User: An aspartate stands out beside a patch of aromatic side chains on my target, the transcriptional regulator MraZ from Pseudomonadota. How do mutations affect a 65-residue minibinder for this site?

Target: MAKTEFMGSSPLTLDGKGRLAIPARVREVLETLGATELVVTKHPDGPVLIFPPAAWAKVAEQIAALPMDAAPIKRFFVGNATEVQPDASSRILIPPELRRYAGLERDVMLLGMLTHLELWDEQRYRDHEDTVAKNALSALPETARKLVF

Starting binder: SLENVLRRFGRMSPDQQRAVLRIFFAMLVSGMSEDEIREATELMARVADGGATEEEVDDFFLRFQ

Computed backbone of the complex, before any changes:
Amino acid sequence: MAKTEFMGSSPLTLDGKGRLAIPARVREVLETLGATELVVTKHPDGPVLIFPPAAWAKVAEQIAALPMDAAPIKRFFVGNATEVQPDASSRILIPPELRRYAGLERDVMLLGMLTHLELWDEQRYRDHEDTVAKNALSALPETARKLVF
Amino acid sequence: SLENVLRRFGRMSPDQQRAVLRIFFAMLVSGMSEDEIREATELMARVADGGATEEEVDDFFLRFQ
């Protein structure tokens, strides 16, 4: 499998300053991509999005190419974006505003989303997964639901 | 009618804004066809009009995975 995509989930902790140690398998992908910095921003469902530079550039280019004034979209995704560099210990600082938005305190979940990563508060992630499972069952056709006891 | 949705975004409720942003972000990171983009745009417009439920938004994502 190519080492250019982020996959899997990693339960991690933030340190007292709000820094995240990048796991080895994520570092391997970043090394393959030649990424020396990352872009962090908001996701509307609450987690922090983390992009390598090339993936972020594609997203930003698409936002810039939207017809008409896309100011609300730009403000949400681009206006809240910050570049962060891993330190010598391969840690990145999650900015305080994004930690507040996502409710990040100590226990977090880092989720691979192929081109980017999501950083969740661990409990919010567990609750989100439970909600998704319940909604998937509710979306079953009426007849299929009757057949499931 | 993406222009109409974007023009109206600031007047939407927080729940409507979240739903629109979810659909839009999915469009940005996925390889949707032109038909899928049109369908996504139509759903965003229905969210803006108050005519789409959270279930309908979730059903959209289940279809496109």

Advisor: Every structure and binding outcome here is computed, not measured. Each candidate is built on, and compared with, the best design so far, called the reference. Mutations are always in the binder.

User: What about phenylalanine 24 to arginine?

Advisor: Phe24, on helix 2, rests against target Leu66 and Ile73. The candidate is a poorer predicted binder. Arg24 only grazes Leu66, and although binder Leu28 gains a backbone hydrogen bond to target Gln62, a charge probably suits this nonpolar patch badly.

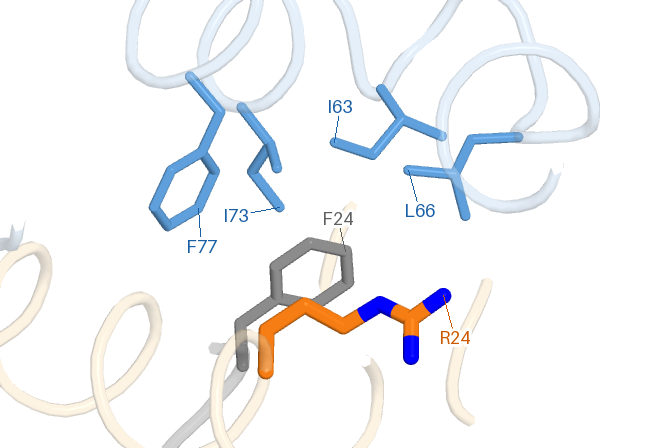
Phenylalanine 24 to arginine, with the old side chain gray, the new one orange, and target Ile63, Leu66, Ile73 and Phe77 blue. Dashes in these pictures mark polar contacts in a single prediction; the description keeps to bonds found in a majority of the models.

User: And aspartate 59 to leucine?

Advisor: Asp59, on helix 4, hardly reaches target Ala139. The predicted effect is positive, making this the reference. The binder shifts: Leu59 meets target Thr143 and binder Glu55 meets target Asn135, while binder Leu6 leaves target Ala70. An uncharged side chain may fit this mostly nonpolar stretch better.

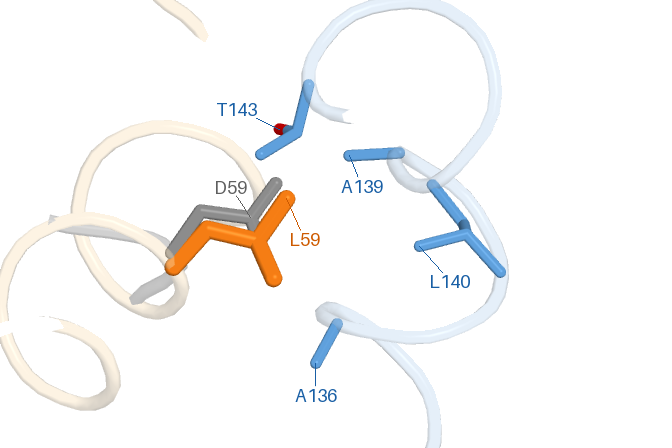
Aspartate 59 to leucine near target Ala139 and Thr143, with the old binder laid onto the new pose.

User: Arginine 18 to aspartate, arginine 46 to histidine and glutamate 56 to aspartate?

Advisor: Arg18 lies against target Pro44, Arg46 on helix 3 has no steady partner, and Glu56 grazes target Ala139. This is a far poorer predicted binder, with no reliable placement. Repulsion between Asp18 and target Asp45 is plausible, but no mutation is isolated.

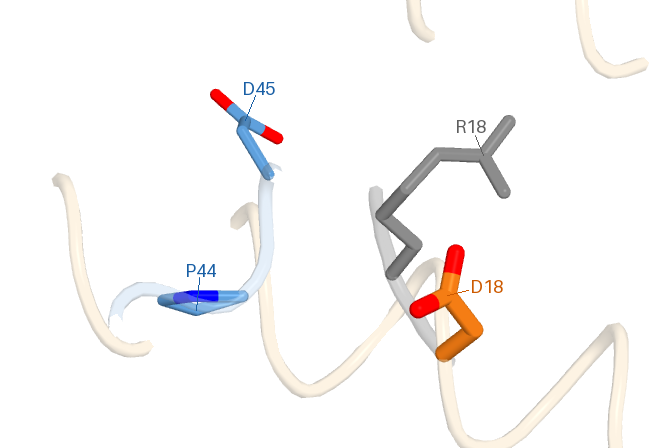
Arginine 18 to aspartate beside target Pro44 and Asp45.

User: How about phenylalanine 9 to isoleucine with phenylalanine 25 to tyrosine?

Advisor: Phe9, on helix 1, touches target Pro72 and Ile73. Phe25, on helix 2, occupies a pocket of target His43, Leu49, Phe51, Phe77 and His116. The predicted effect is negative. Ile9 keeps the same partners, while Tyr25 trades packing against His116 for a hydrogen bond. Burying a hydroxyl or shrinking position 9 could be responsible.

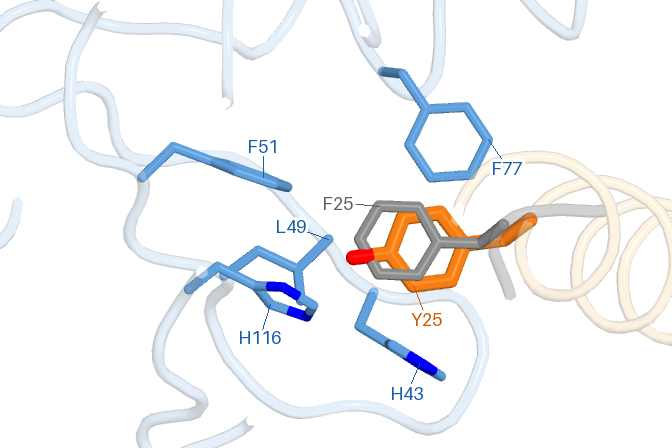
Phenylalanine 25 to tyrosine among target His43, Leu49, Phe51, Phe77 and His116.

User: Leucine 6 to arginine?

Advisor: Leu6, on helix 1, leans on target Ile73. The mutation gives a poorer predicted binder. Arg6 meets target Pro67 instead, and binder Arg7 loses its salt bridge to target Asp69. Leucine probably helps seat this helix through hydrophobic contact.

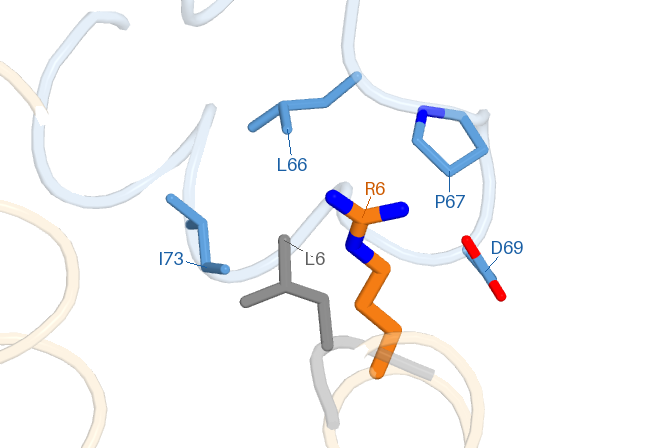
Leucine 6 to arginine near target Pro67, Asp69 and Ile73.

User: What of phenylalanine 9 to glutamine with leucine 28 to glutamate?

Advisor: Phe9 covers target Pro72 and Ile73, and Leu28, on helix 2, meets target Gln62 and Ile63. The predicted effect is strongly negative, and the complex cannot be modelled confidently. Making both hydrophobic positions polar likely removes too much packing.

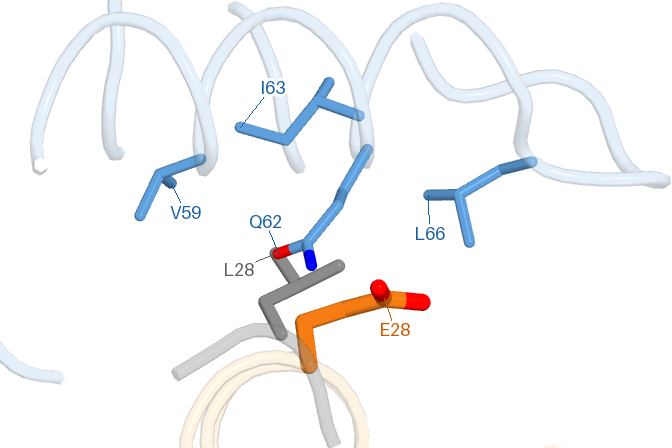
Leucine 28 to glutamate facing target Val59, Gln62, Ile63 and Leu66.

User: Leucine 28 to glutamine with valine 29 to asparagine?

Advisor: Leu28 contacts target Gln62 and Ile63, and Val29 contacts target His116. The pair makes a much poorer predicted binder, with no dependable pose. Even uncharged polar groups seem unwelcome at this end of helix 2, though either mutation could dominate.

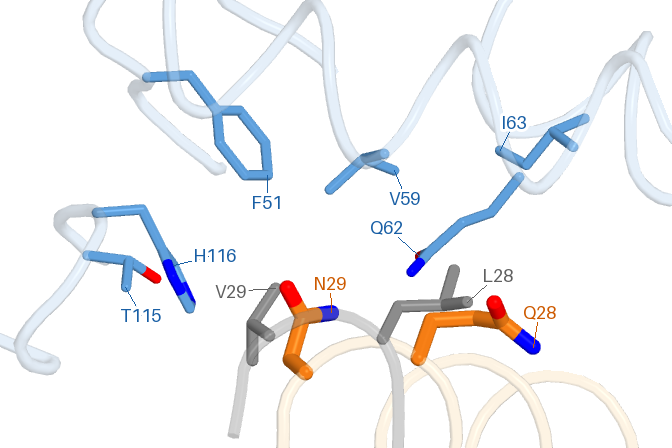
Leucine 28 to glutamine and valine 29 to asparagine near target Gln62, Ile63 and His116.

User: And phenylalanine 25 to histidine with glutamate 56 to aspartate?

Advisor: Phe25 fills the target's aromatic pocket, whereas Glu56 only skims target Ala139. The predicted effect is sharply negative, leaving the binder's position uncertain. A polar ring in the pocket is the likelier cause, but Asp56 cannot be excluded.

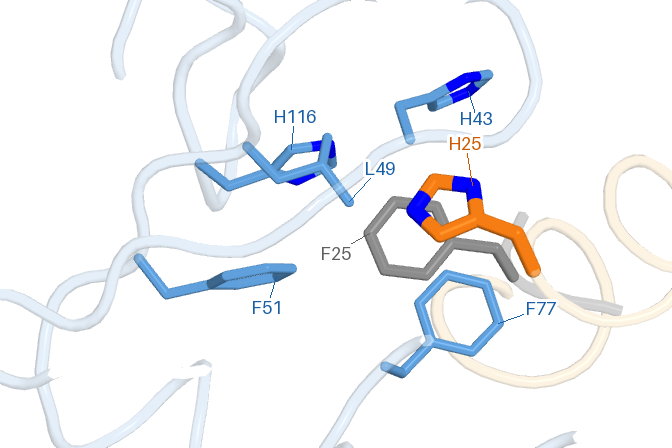
Phenylalanine 25 to histidine among target His43, Leu49, Phe51, Phe77 and His116.

User: Glutamate 56 to asparagine?

Advisor: Glu56, on helix 4, has just that faint contact with target Ala139. Predicted binding is essentially unchanged, so the reference stays. Asn56 has no lasting partner, suggesting that the charge here matters little.

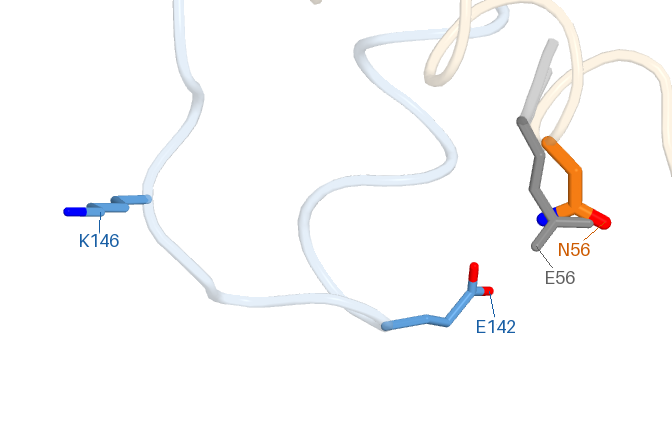
Glutamate 56 to asparagine, with target Glu142 and Lys146.

User: What about arginine 22 to glutamate with glutamate 55 to asparagine?

Advisor: Arg22, on helix 2, lies against target Pro44 and forms a salt bridge with target Asp45. Glu55 touches target Asn135 and Ala139. This candidate is a poorer predicted binder. Glu22 keeps the packing but puts a negative charge beside Asp45, while Asn55 hydrogen-bonds to Asn135 and loses Ala139. Repulsion is the likely cost, although the mutations are not separated.

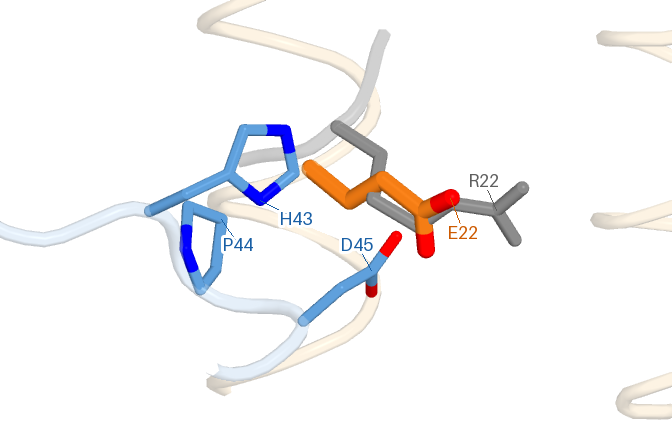
Arginine 22 to glutamate beside target His43, Pro44 and Asp45.

User: Leucine 6 to asparagine with arginine 22 to tyrosine?

Advisor: Leu6 rests on target Ile73, and Arg22 pairs with target Asp45. Together the mutations have a large negative predicted effect. No trustworthy arrangement emerges, perhaps because a hydrophobic anchor and a salt bridge go at once.

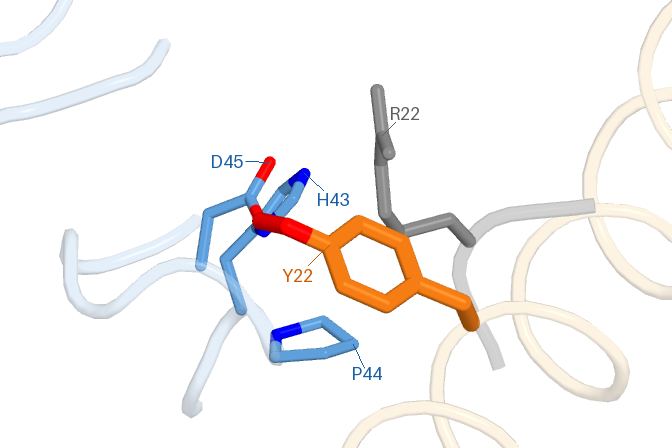
Arginine 22 to tyrosine beside target His43, Pro44 and Asp45.

User: And leucine 59 to tyrosine?

Advisor: Leu59 sits against target Thr143. The predicted effect is neutral, and leucine stays. Tyr59 reaches target Leu140 instead, so this surface seems to accept different bulky, uncharged groups.

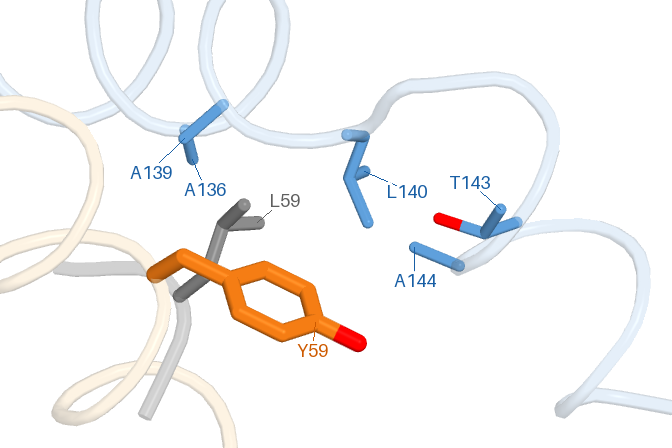
Leucine 59 to tyrosine near target Leu140 and Thr143.

User: Phenylalanine 25 to isoleucine with glutamate 56 to asparagine?

Advisor: Phe25 spans the pocket, and Glu56 brushes target Ala139. The result is a poorer predicted binder. On the target, Ile25 touches His43, Pro44 and Phe77 but misses Leu49, Phe51 and His116. Binder Val29 picks up Phe51, and Asn56 grazes target Glu142. Since Asn56 alone is neutral, the likely cause is that isoleucine, branching near the backbone, fills the pocket poorly.

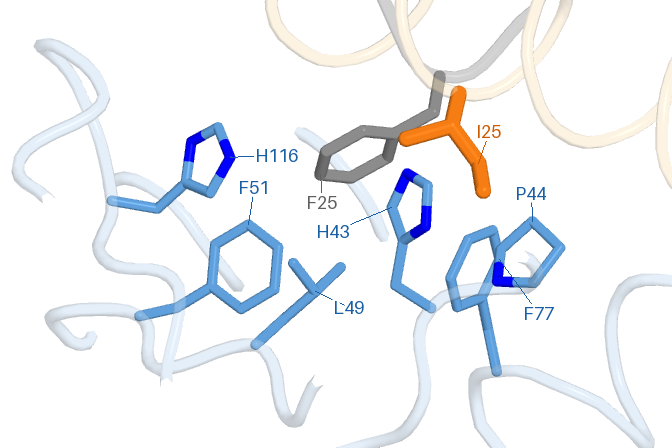
Phenylalanine 25 to isoleucine among target His43, Pro44, Leu49, Phe51 and Phe77.

User: How about arginine 18 to isoleucine, phenylalanine 24 to arginine and glutamate 56 to aspartate?

Advisor: Arg18 meets target Pro44, Phe24 covers target Leu66 and Ile73, and Glu56 skims target Ala139. This is a far poorer predicted binder that cannot be placed with confidence. Arg24 is already unfavorable alone, and the other mutations apparently add to the cost.

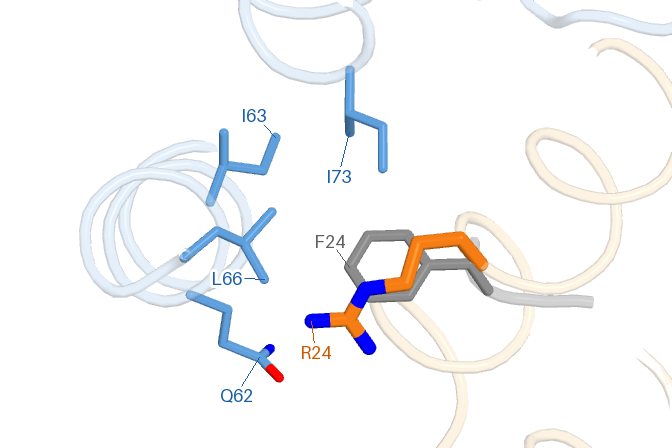
Phenylalanine 24 to arginine near target Gln62, Ile63, Leu66 and Ile73.

User: Glutamate 54 to tyrosine with glutamate 55 to glycine?

Advisor: On helix 4, Glu54 grazes target Asn135, while Glu55 rests on that residue and target Ala139. The predicted effect is positive, and this becomes the reference.

In a shifted pose, Tyr54 lies against target Leu147 and Phe149. Backbone hydrogen bonds join Tyr54 to Leu147 and Gly55 to target Arg145. Binder Asp15 and Gln16 also reach Phe149, and binder Glu3 meets target Met68. These gains may outweigh losing the salt bridge from binder Arg7 to target Asp69 and the contact of binder Leu21 with target Ile73.

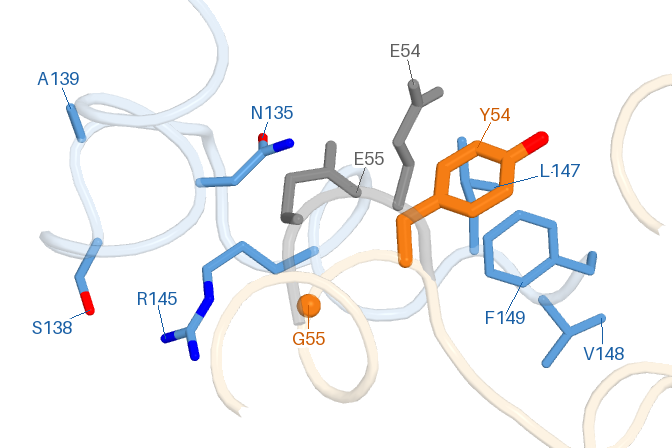
Glutamate 54 to tyrosine and glutamate 55 to glycine near target Asn135, Arg145, Leu147 and Phe149.

User: And threonine 53 to methionine with leucine 62 to serine?

Advisor: Thr53, in a loop, touches target Lys146 and Leu147, and Leu62, on helix 4, touches target Ala136. The candidate is a poorer predicted binder. Neither new residue holds a steady contact. The pose moves, bringing binder Asp58 and Leu59 onto target Val132 and Ala136 respectively, but parting binder Asp15, Gln16 and Ala19 from target Phe149. A looser hold on the target's tail may explain the result.

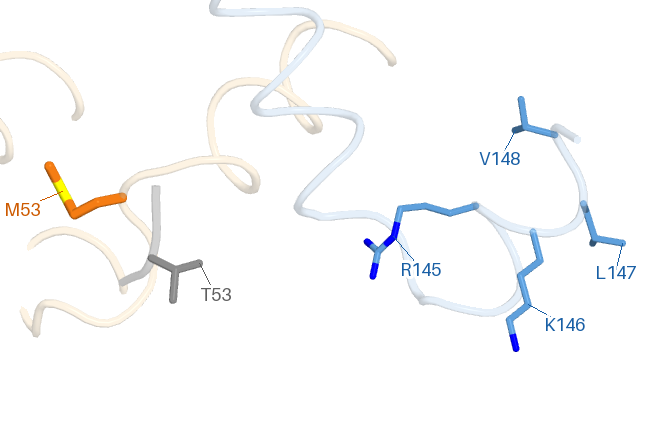
Threonine 53 to methionine near target Lys146 and Leu147.

User: Phenylalanine 24 to isoleucine, tyrosine 54 to glutamate and phenylalanine 61 to leucine?

Advisor: Phe24 contacts target Leu66 and Ile73, Tyr54 holds target Leu147 and Phe149, and Phe61 on helix 4 has no steady target partner. The predicted effect is strongly positive, so all three mutations enter the reference.

Ile24 keeps Ile73, the restored Glu54 merely brushes target Asn135, and Leu61 stays off the interface. The binder shifts away from Phe149, and its Glu3, Leu21 and Asp58 gain target Pro67, Ile73 and Val132 respectively. Smaller hydrophobic residues might let the helices settle better, but the contacts do not explain so large a gain.

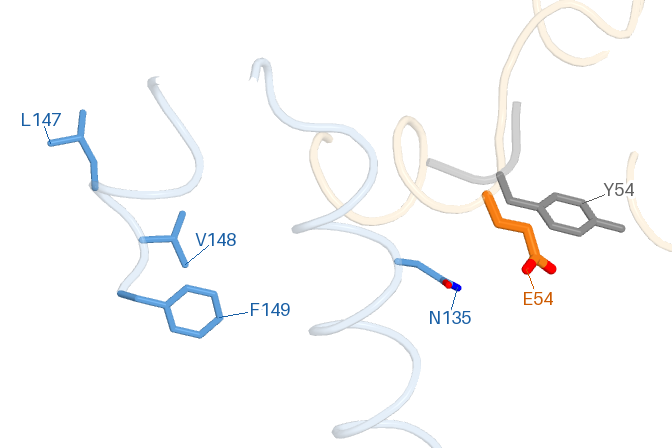
Tyrosine 54 to glutamate, with target Asn135, Leu147 and Phe149.

User: What about phenylalanine 25 to leucine with glycine 55 to alanine?

Advisor: Phe25 occupies its pocket, and Gly55 lightly touches target Asn135, Ala136 and Ala139. This is about as good a predicted binder as the reference, which stays. Leu25 retains target His43, Leu49 and Phe77, and Ala55 rests on Asn135. An aromatic ring may be dispensable, unless alanine is offsetting a loss.

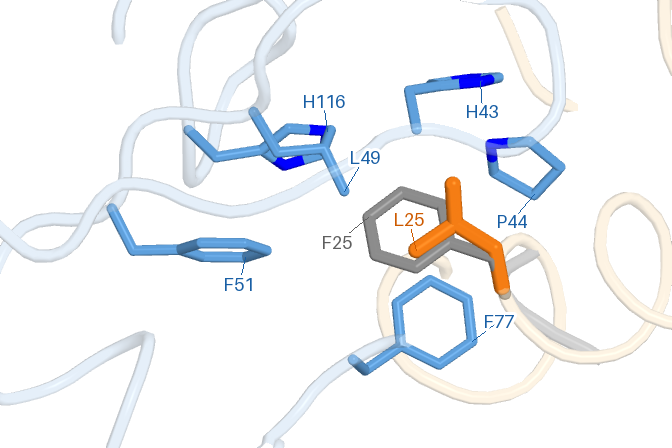
Phenylalanine 25 to leucine among target His43, Leu49, Phe51, Phe77 and His116.

User: Which design is best overall?

Advisor: It carries phenylalanine 24 to isoleucine, glutamate 55 to glycine, aspartate 59 to leucine and phenylalanine 61 to leucine. It is a far better predicted binder than the start, with a confidently modelled interface.

Final binder: SLENVLRRFGRMSPDQQRAVLRIIFAMLVSGMSEDEIREATELMARVADGGATEGEVDLFLLRFQ

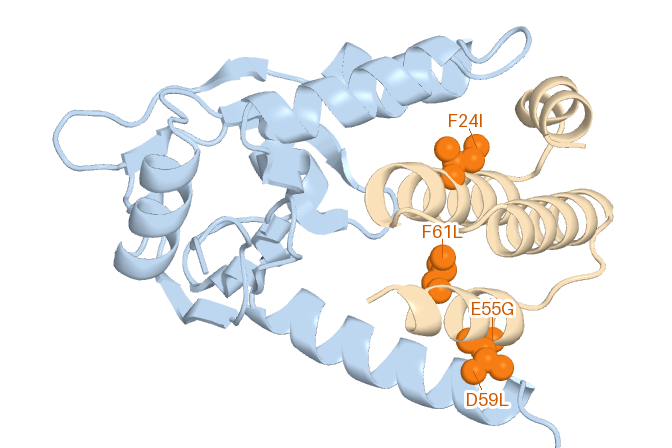
The whole final complex, with the target pale blue, the binder pale orange, and side chains that differ from the start as orange spheres.

User: So what does MraZ want from a binder?

Advisor: The predictions favor a hydrophobic face on helix 2. Position 25 takes phenylalanine, or perhaps leucine, in the pocket around target Leu49 and Phe77, flanked by binder Leu21, Ile24, Leu28 and Val29. At the edge, they favor Arg22 opposite target Asp45, with Arg18 over target Pro44.

Helix 1 adds nonpolar Leu6 and Phe9 near target Ile73 and Pro72. On helix 4, position 59 does best with a bulky, uncharged residue, while Asp58 hydrogen-bonds to target Asn135 and Leu62 meets target Val132. The predictions disfavor arginine at 6 or 24 and, judging from combined mutations, an acid near target Asp45, isoleucine at 25, and polar groups at 25, 28 or 29.